# Varying a nanobody against Sjogrens syndrome scleroderma autoantigen 1

The target is Sjogrens syndrome scleroderma autoantigen 1 from unclassified Candidatus Bathyarchaeota.

Target sequence, possibly a single domain: MRAKGPRAGGSERSSRGAEAADVLRRMADVLKRGAVMLDLQCPVCASPLFRLRSGEIWCVKCQKRVVVVKEGEEPITAMSDILLASLEETLLRKLQELDAAMRNEEDPGRLRELNALISGLLDNLEKVRRIARRRR

Starting nanobody, numbered sequentially along the chain: EVQLVESGGRLVRTGGSLRLSCAASGSTSSIEIQGWFRQAPGKEREVVALIVVDTPETWHADFVKGRFTISRDNAKNTVYLQMNSLKPEDTAVYYCAAVLGDTGKDYWGQGTQVTVSS

Folding the sequences together gives this model.
Amino acid sequence: MRAKGPRAGGSERSSRGAEAADVLRRMADVLKRGAVMLDLQCPVCASPLFRLRSGEIWCVKCQKRVVVVKEGEEPITAMSDILLASLEETLLRKLQELDAAMRNEEDPGRLRELNALISGLLDNLEKVRRIARRRR
Amino acid sequence: EVQLVESGGRLVRTGGSLRLSCAASGSTSSIEIQGWFRQAPGKEREVVALIVVDTPETWHADFVKGRFTISRDNAKNTVYLQMNSLKPEDTAVYYCAAVLGDTGKDYWGQGTQVTVSS
């Protein structure tokens, strides 16, 4: 019998160890399906990136596609694309909230404020989308 | 079933070197990926380095690139982590892990403590 300490199951399945085990199992699953582990890390979570058989670059922890402009590019490029996608989602959600607020607002001063906020968010959304297109 | 036993953790000075070993025993022929993770007190366990067993792919986290190197001795079913230029921030319990390709089951060692003094 190998000299091991207490059974690790409970400790490794605590909040701090359980995620690592789940990520490791996801890595094995994509490898079983023919993916190749790349010497790159996800810019958001620092997990290894995988090239799927479809050609997509995938982060198993974030469960999202990572866009790389050129083969072998640094994770900074991938990090920027993930962050841009997250920001776009946030901007869209905020625009929905402001649209709802504007529908029932009748005070001209409040409407001016809401319109300025909406205009700023639309400008930012355009910038995010323009940057994302150039990096592809 | 697979058992993993880490060894080599100890106290070292900043700038020092240390080599960790992880011996695998049991039904090891289906191991697909092995690696090293670390966990400092109060922090989330994080991946340090990985090796795919049947191909030469290795991966190292950016915070250890150029300092740590994972390798595997297939004949001994042993994975190593060569740790150079150690920093106090490397202080953690280091865990060896493996996943079987046929079952998807993960296995972990009990950990080995690495302490880097300033």

Every structure and binding effect here comes from computation, and none has been measured.

## Trial 1: A97K

The binder's Ala97, at the base of CDR3, grazes the target's Leu24. Replacing it with lysine would probably compromise binding. The variant has no reliable bound structure, but a long, charged side chain plausibly fits badly beside a leucine. The starting design remains the incumbent, the best so far.

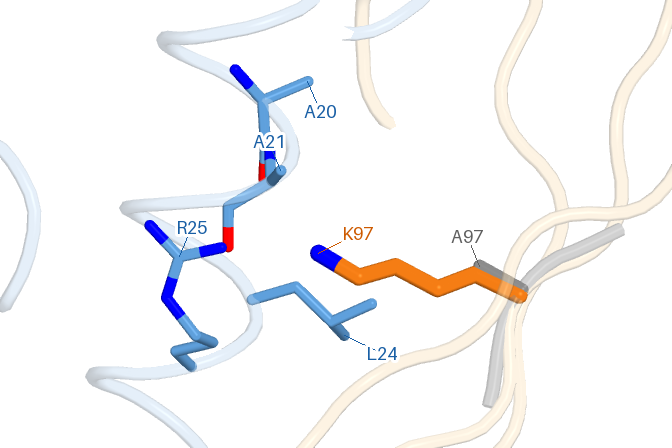
A97K laid onto the earlier pose, with the old side chain gray, the new one orange and target residues Ala20, Ala21, Leu24 and Arg25 blue. In every panel, a dashed line is a polar contact in that particular model; a bond that most other predictions lack is treated as absent in the text.

## Trial 2: A97G

The same alanine becomes glycine, removing its methyl group near the target's Leu24. The predicted verdict is worse binding. Again the complex is too uncertain to read. Alanine may fill a small space while keeping the backbone steadier than glycine does.

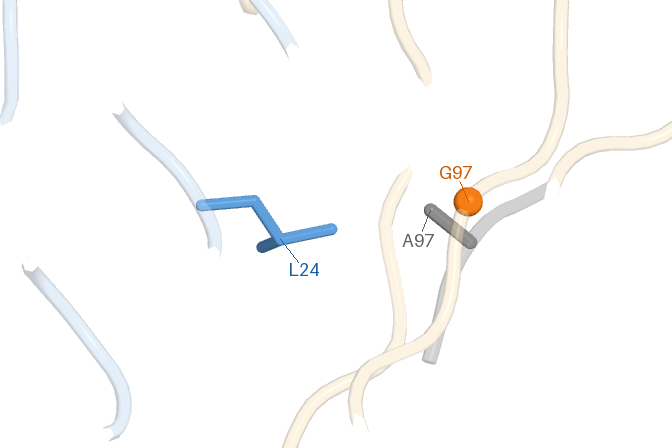
A97G beside the target's Leu24.

## Trial 3: V99I

Val99 in CDR3 rests against Leu24 and Ala28 on the target's helix, and isoleucine lengthens it by one carbon. The variant is flagged as probably looser than the incumbent.

Ile99 keeps both contacts and reaches the target's Arg25. Elsewhere, binder Trp59 meets target Ser47, and binder His60 gains a backbone hydrogen bond to target Asp39. These additions do not explain the decline.

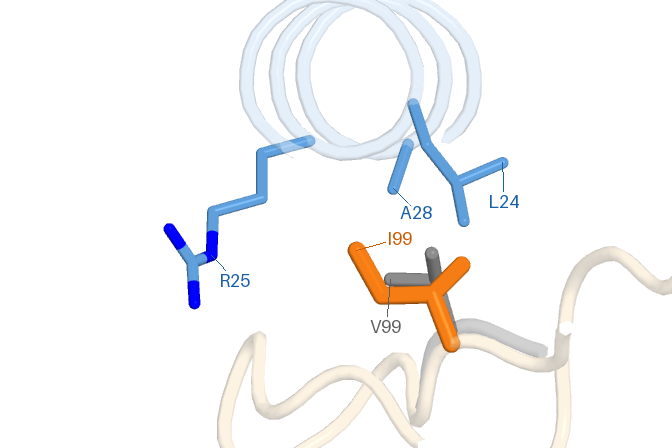
V99I with target residues Leu24, Arg25 and Ala28.

## Trial 4: G104Y

Gly104 in CDR3, which only brushes the target's Arg25, becomes tyrosine. In the predicted ranking, this mutation outperforms the incumbent.

Tyr104 lies against the target's Ala28, Asp29 and Lys32. Its broad ring probably helps by covering a stretch of helix that glycine, with no side chain, cannot reach. G104Y is carried forward.

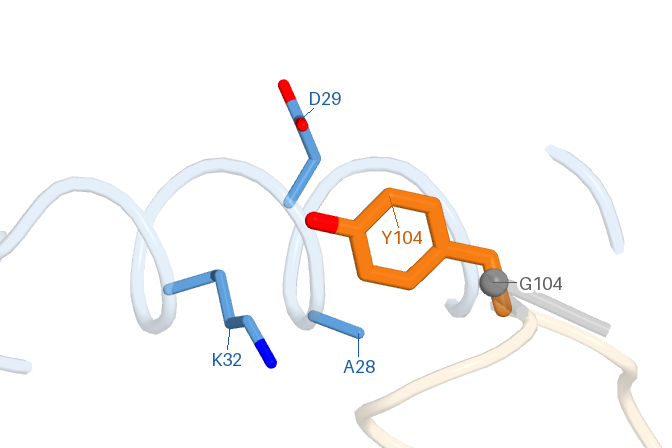
G104Y with target residues Ala28, Asp29 and Lys32.

## Trial 5: W59L

Trp59 in CDR2 contacts the target's loop residues Met37, Asp39, Gln41 and Pro48, and hydrogen-bonds to the backbone of its Leu40. With leucine here, predicted binding trails far behind the incumbent's.

No dependable pose emerges. Leucine is hydrophobic too, but it has neither a broad aromatic face nor a side-chain hydrogen-bond donor, and this site may need both.

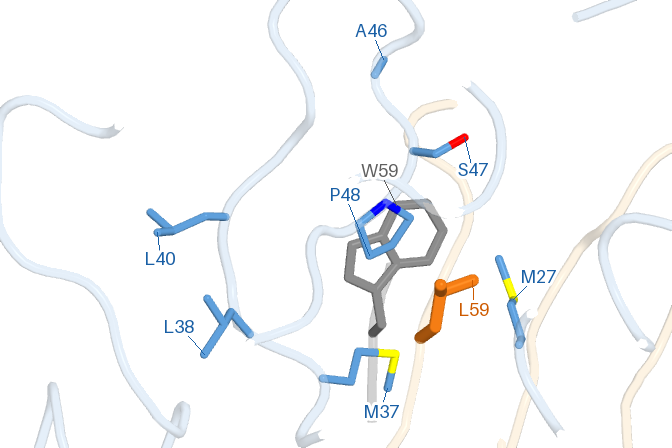
W59L among target residues including Met37, Leu40 and Pro48.

## Trial 6: L50F

Leu50 in CDR2 nestles against the target's Met27, Met37 and Pro48. Changing it to phenylalanine would probably compromise binding severely. The variant cannot be placed with confidence, so one can only infer that a rigid ring crowds a space leucine already fills.

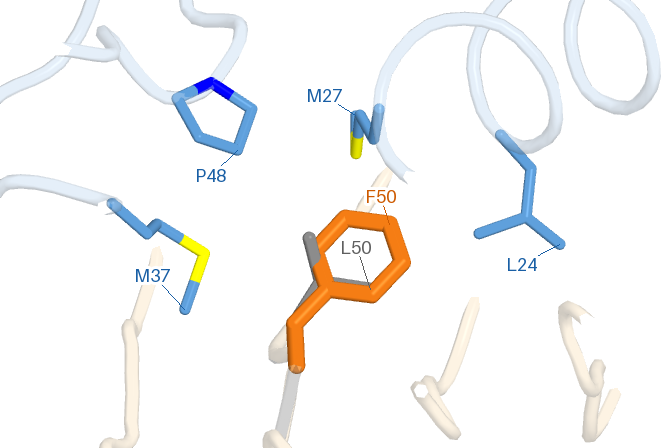
L50F laid onto the earlier pose, with target residues Leu24, Met27, Met37 and Pro48.

## Trial 7: V52W and W59V

Two CDR2 residues trade identities. Val52 touches the target's Leu31 and Met37, while Trp59 spans the target's loops and bonds to the Leu40 backbone. The computed verdict is far worse binding.

There is no trustworthy complex to inspect. Losing the ring at 59 could be enough, as W59L suggests, and a tryptophan at 52 apparently cannot replace it. The effect of V52W alone is unknown.

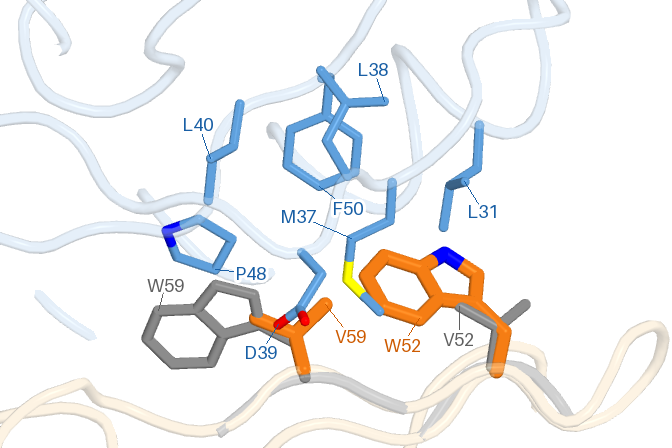
V52W and W59V laid onto the earlier pose, with target residues including Leu31, Met37, Leu40 and Pro48.

## Trial 8: Y104R

The binder's Tyr104, which covers the target's Ala28, Asp29 and Lys32, becomes arginine. Binding is probably indistinguishable from the incumbent's.

Arg104 concentrates on the target's Asp29, lying against it and forming a salt bridge. The charge pair may make up for the lost surface coverage. With no clear gain, tyrosine stays.

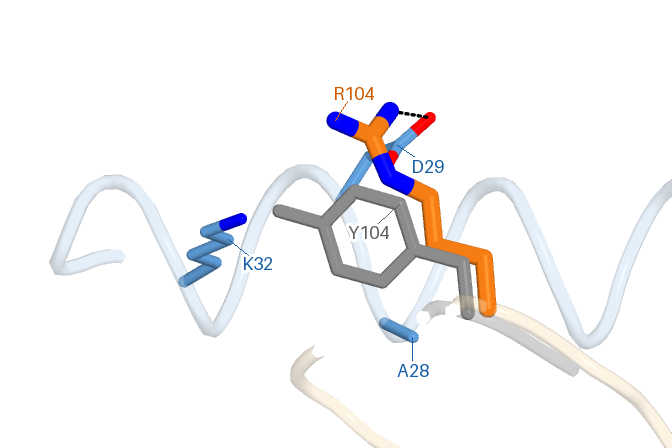
Y104R with target residues Ala28, Asp29 and Lys32.

## Trial 9: G101R

Gly101 in CDR3 hydrogen-bonds through its backbone to the target's Lys32. With arginine in its place, the design matches the incumbent in predicted binding.

Arg101 only skims that lysine, and the hydrogen bond is gone. This suggests that neither the bond nor the new side chain contributes much. Glycine is retained.

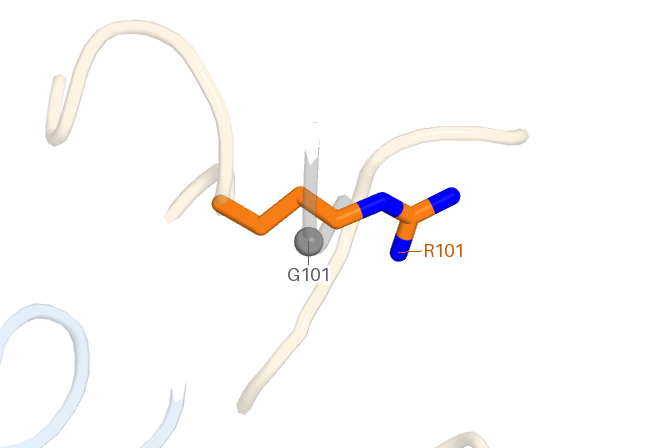
G101R, with no target residue close enough to be drawn.

## Trial 10: E32D

Glu32 in CDR1 leans on the target's Leu31, and aspartate carries the same charge on a shorter chain. The variant's predicted binding resembles the incumbent's.

Asp32 gives up that contact and just grazes the target's Ala28. An acidic residue against a leucine is probably worth little, so there is little to lose. The incumbent is unchanged.

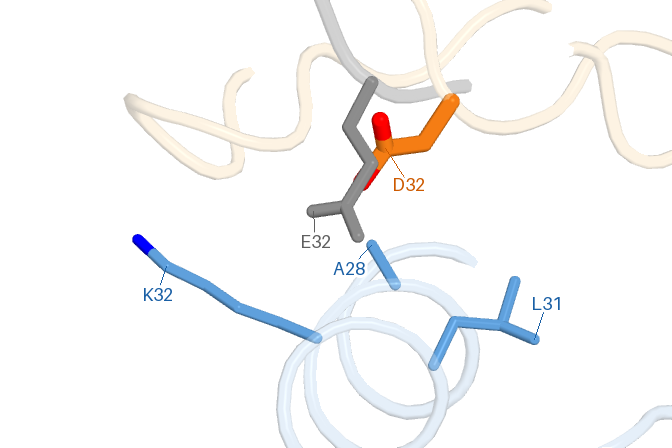
E32D with target residues Ala28, Leu31 and Lys32.

## Trial 11: I33L

Ile33 in CDR1 sits against the target's Met27, Ala28 and Leu31. Leucine is the same size but branches one carbon farther from the backbone. The mutation is predicted to outperform the incumbent.

Leu33 keeps the target's Met27 and Leu31 and exchanges Ala28 for Leu24. Reaching this larger hydrophobic partner probably gives a snugger fit on the helix. I33L joins G104Y in the incumbent.

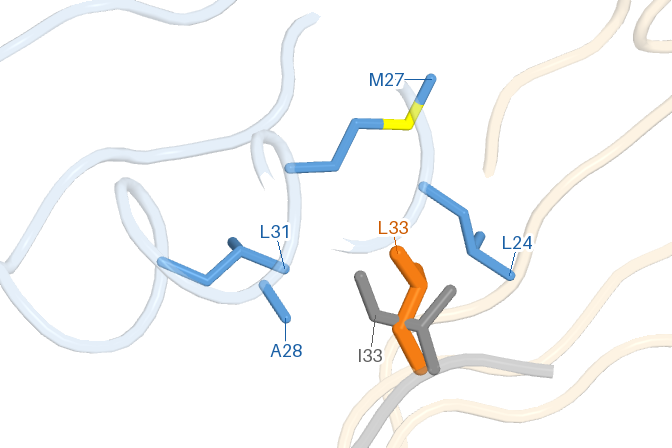
I33L with target residues Leu24, Met27, Ala28 and Leu31.

## Trial 12: A97F and G101V

Both mutations enlarge CDR3 residues. In the incumbent, Ala97 lightly touches the target's Leu24, and Gly101 now only brushes the target's Lys32. Predicted binding of the double mutant trails the incumbent's.

Phe97 and Val101 each engage their partner more fully, while binder Trp59 and Tyr104 reach target Ser47 and Arg25, respectively. Binder Glu44 also leaves the like-charged target Glu19. However, binder Leu33 loses target Leu24 and Leu31. Added bulk may shift the nanobody off valuable helix contacts, though neither mutation can be singled out.

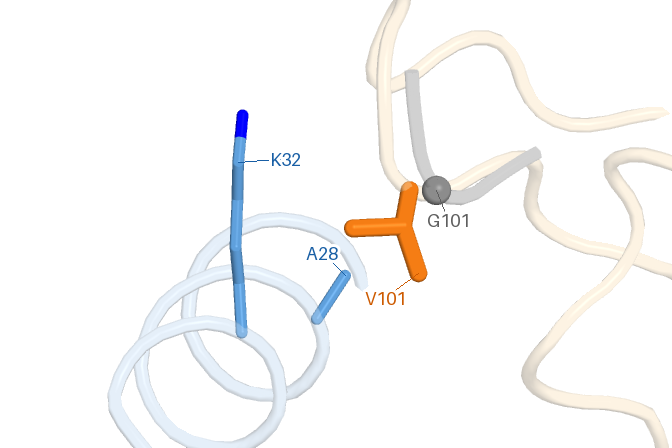
G101V with target residues Ala28 and Lys32, the old binder laid onto the new pose.

## Trial 13: L33D and E57R

Leu33 in CDR1 contacts the target's Leu24, Met27 and Leu31, while Glu57 in CDR2 skims the target's Leu31, Val36 and Met37. Making them aspartate and arginine, respectively, would probably damage binding badly.

No convincing bound arrangement is found. Burying a carboxylate against the hydrophobic helix face is a likely cause, but the arginine's share cannot be separated.

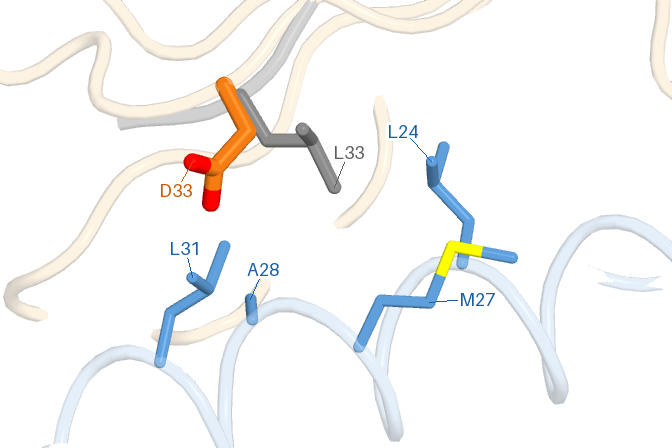
L33D laid onto the earlier pose, with target residues Leu24, Met27, Ala28 and Leu31.

## Trial 14: E32L and E57N

The binder's Glu32, resting on target Leu31, becomes leucine. Its Glu57, at the edge of target Leu31, Val36 and Met37, becomes asparagine. The predicted verdict is improved binding.

Leu32 covers the target's Ala28, Leu31 and Lys32, and Asn57 lies against the target's Met37 and hydrogen-bonds to its backbone. Binder Trp59 loses its packing against target Leu40, and binder His60 loses a backbone hydrogen bond to target Asp39.

Both mutations remove a charge beside largely hydrophobic surface, which may explain the net gain. Either or both could be responsible, and the pair is carried forward.

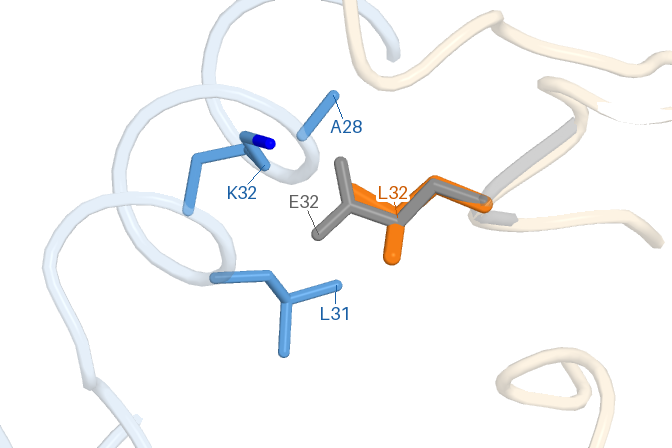
E32L with target residues Ala28, Leu31 and Lys32.

## Trial 15: W59Y

The binder's Trp59 now touches target Met37, Asp39, Gln41, Ala46, Ser47 and Pro48, and still bonds to the Leu40 backbone. Tyrosine here is flagged as probably on a par with the incumbent.

Tyr59 covers much of the same surface and hydrogen-bonds to the target's Gln41 and Ala46 backbone. Binder Leu33 gains target Met37 and binder His60 regains its bond to target Asp39, while binder Leu50 loses target Pro48. Given the leucine result, an aromatic ring that can hydrogen-bond seems to be what matters. Tryptophan stays.

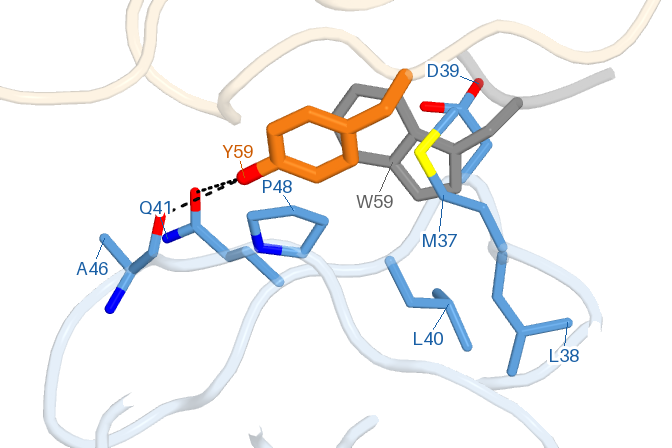
W59Y among target residues including Met37, Asp39, Gln41, Ala46 and Pro48.

## Trial 16: L33P and G101L

The binder's Leu33, set against target Leu24, Met27 and Leu31, becomes proline. Its Gly101, just reaching target Lys32, becomes leucine. The pair underperforms the incumbent in predicted binding.

Pro33 touches the target's Ala28 and Leu31 but misses Leu24 and Met27, and Leu101 also meets Ala28. Binder Leu32 loses that alanine, and binder Trp108 loses target Leu24. Poorer coverage of the helix probably accounts for the drop, although the two mutations are not tested apart.

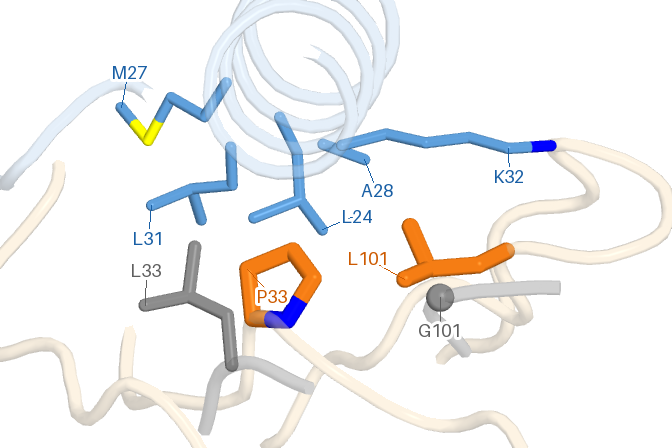
L33P and G101L with target residues Leu24, Met27, Ala28, Leu31 and Lys32.

## Trial 17: G101Y and Y104G

These mutations move a tyrosine along CDR3. Gly101 has only slight contact with the target's Lys32, whereas Tyr104 covers the target's Ala28, Asp29 and Lys32. Predicted binding after the swap resembles the incumbent's.

Tyr101 lies against the target's Lys32 and makes a backbone hydrogen bond to it, while Gly104 merely grazes target Arg25 and Lys32. Binder Arg45 also gains target Gly17. The new tyrosine plausibly compensates for the missing one, and the incumbent stands.

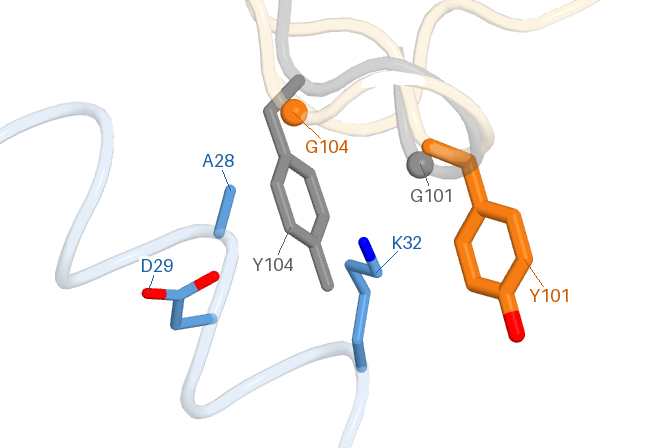
G101Y and Y104G with target residues Ala28, Asp29 and Lys32.

## The final design: E32L, I33L, E57N and G104Y

The best design overall comes from trial 14. Its interface is confidently modelled, and it is predicted to bind far better than the start.

Final sequence: EVQLVESGGRLVRTGGSLRLSCAASGSTSSILLQGWFRQAPGKEREVVALIVVDTPNTWHADFVKGRFTISRDNAKNTVYLQMNSLKPEDTAVYYCAAVLGDTYKDYWGQGTQVTVSS

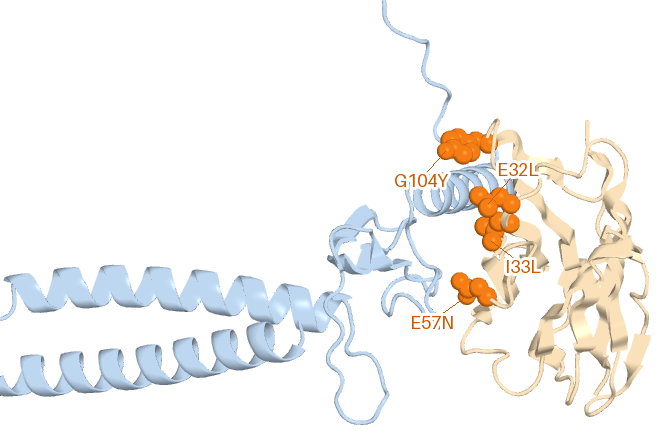
The final complex, with the target pale blue, the binder pale orange and the side chains that differ from the start as orange spheres.

## What this target wants from a binder

The predictions favor well-fitted hydrophobic side chains along the target's helix, particularly at Leu24, Met27, Ala28 and Leu31. The binder's Leu32, Leu33 and Val99 supply them, while its framework residues Phe37 and Trp108 cover target Ala20 and Leu24. On the helix's charged edge, binder Asp106 pairs with target Arg25, and either tyrosine or arginine at binder position 104 reaches target Asp29.

Against the target's loops, the predictions favor a hydrogen-bonding aromatic at binder position 59, either tryptophan or tyrosine. In the best design, the binder's Leu50, Val52 and neutral Asn57 gather around target Met37, and its Asp62 and Lys65 make polar contacts with target Gln41 and Asp39, respectively.

On the binder, the predictions argue against an aliphatic residue at 59, extra bulk at 50 or 99, and replacing the small alanine at 97. Aspartate and proline at 33 also look unfavorable, though each appears only in a double mutant. Throughout, a side chain that suits the local shape and chemistry is favored over one that simply adds contacts.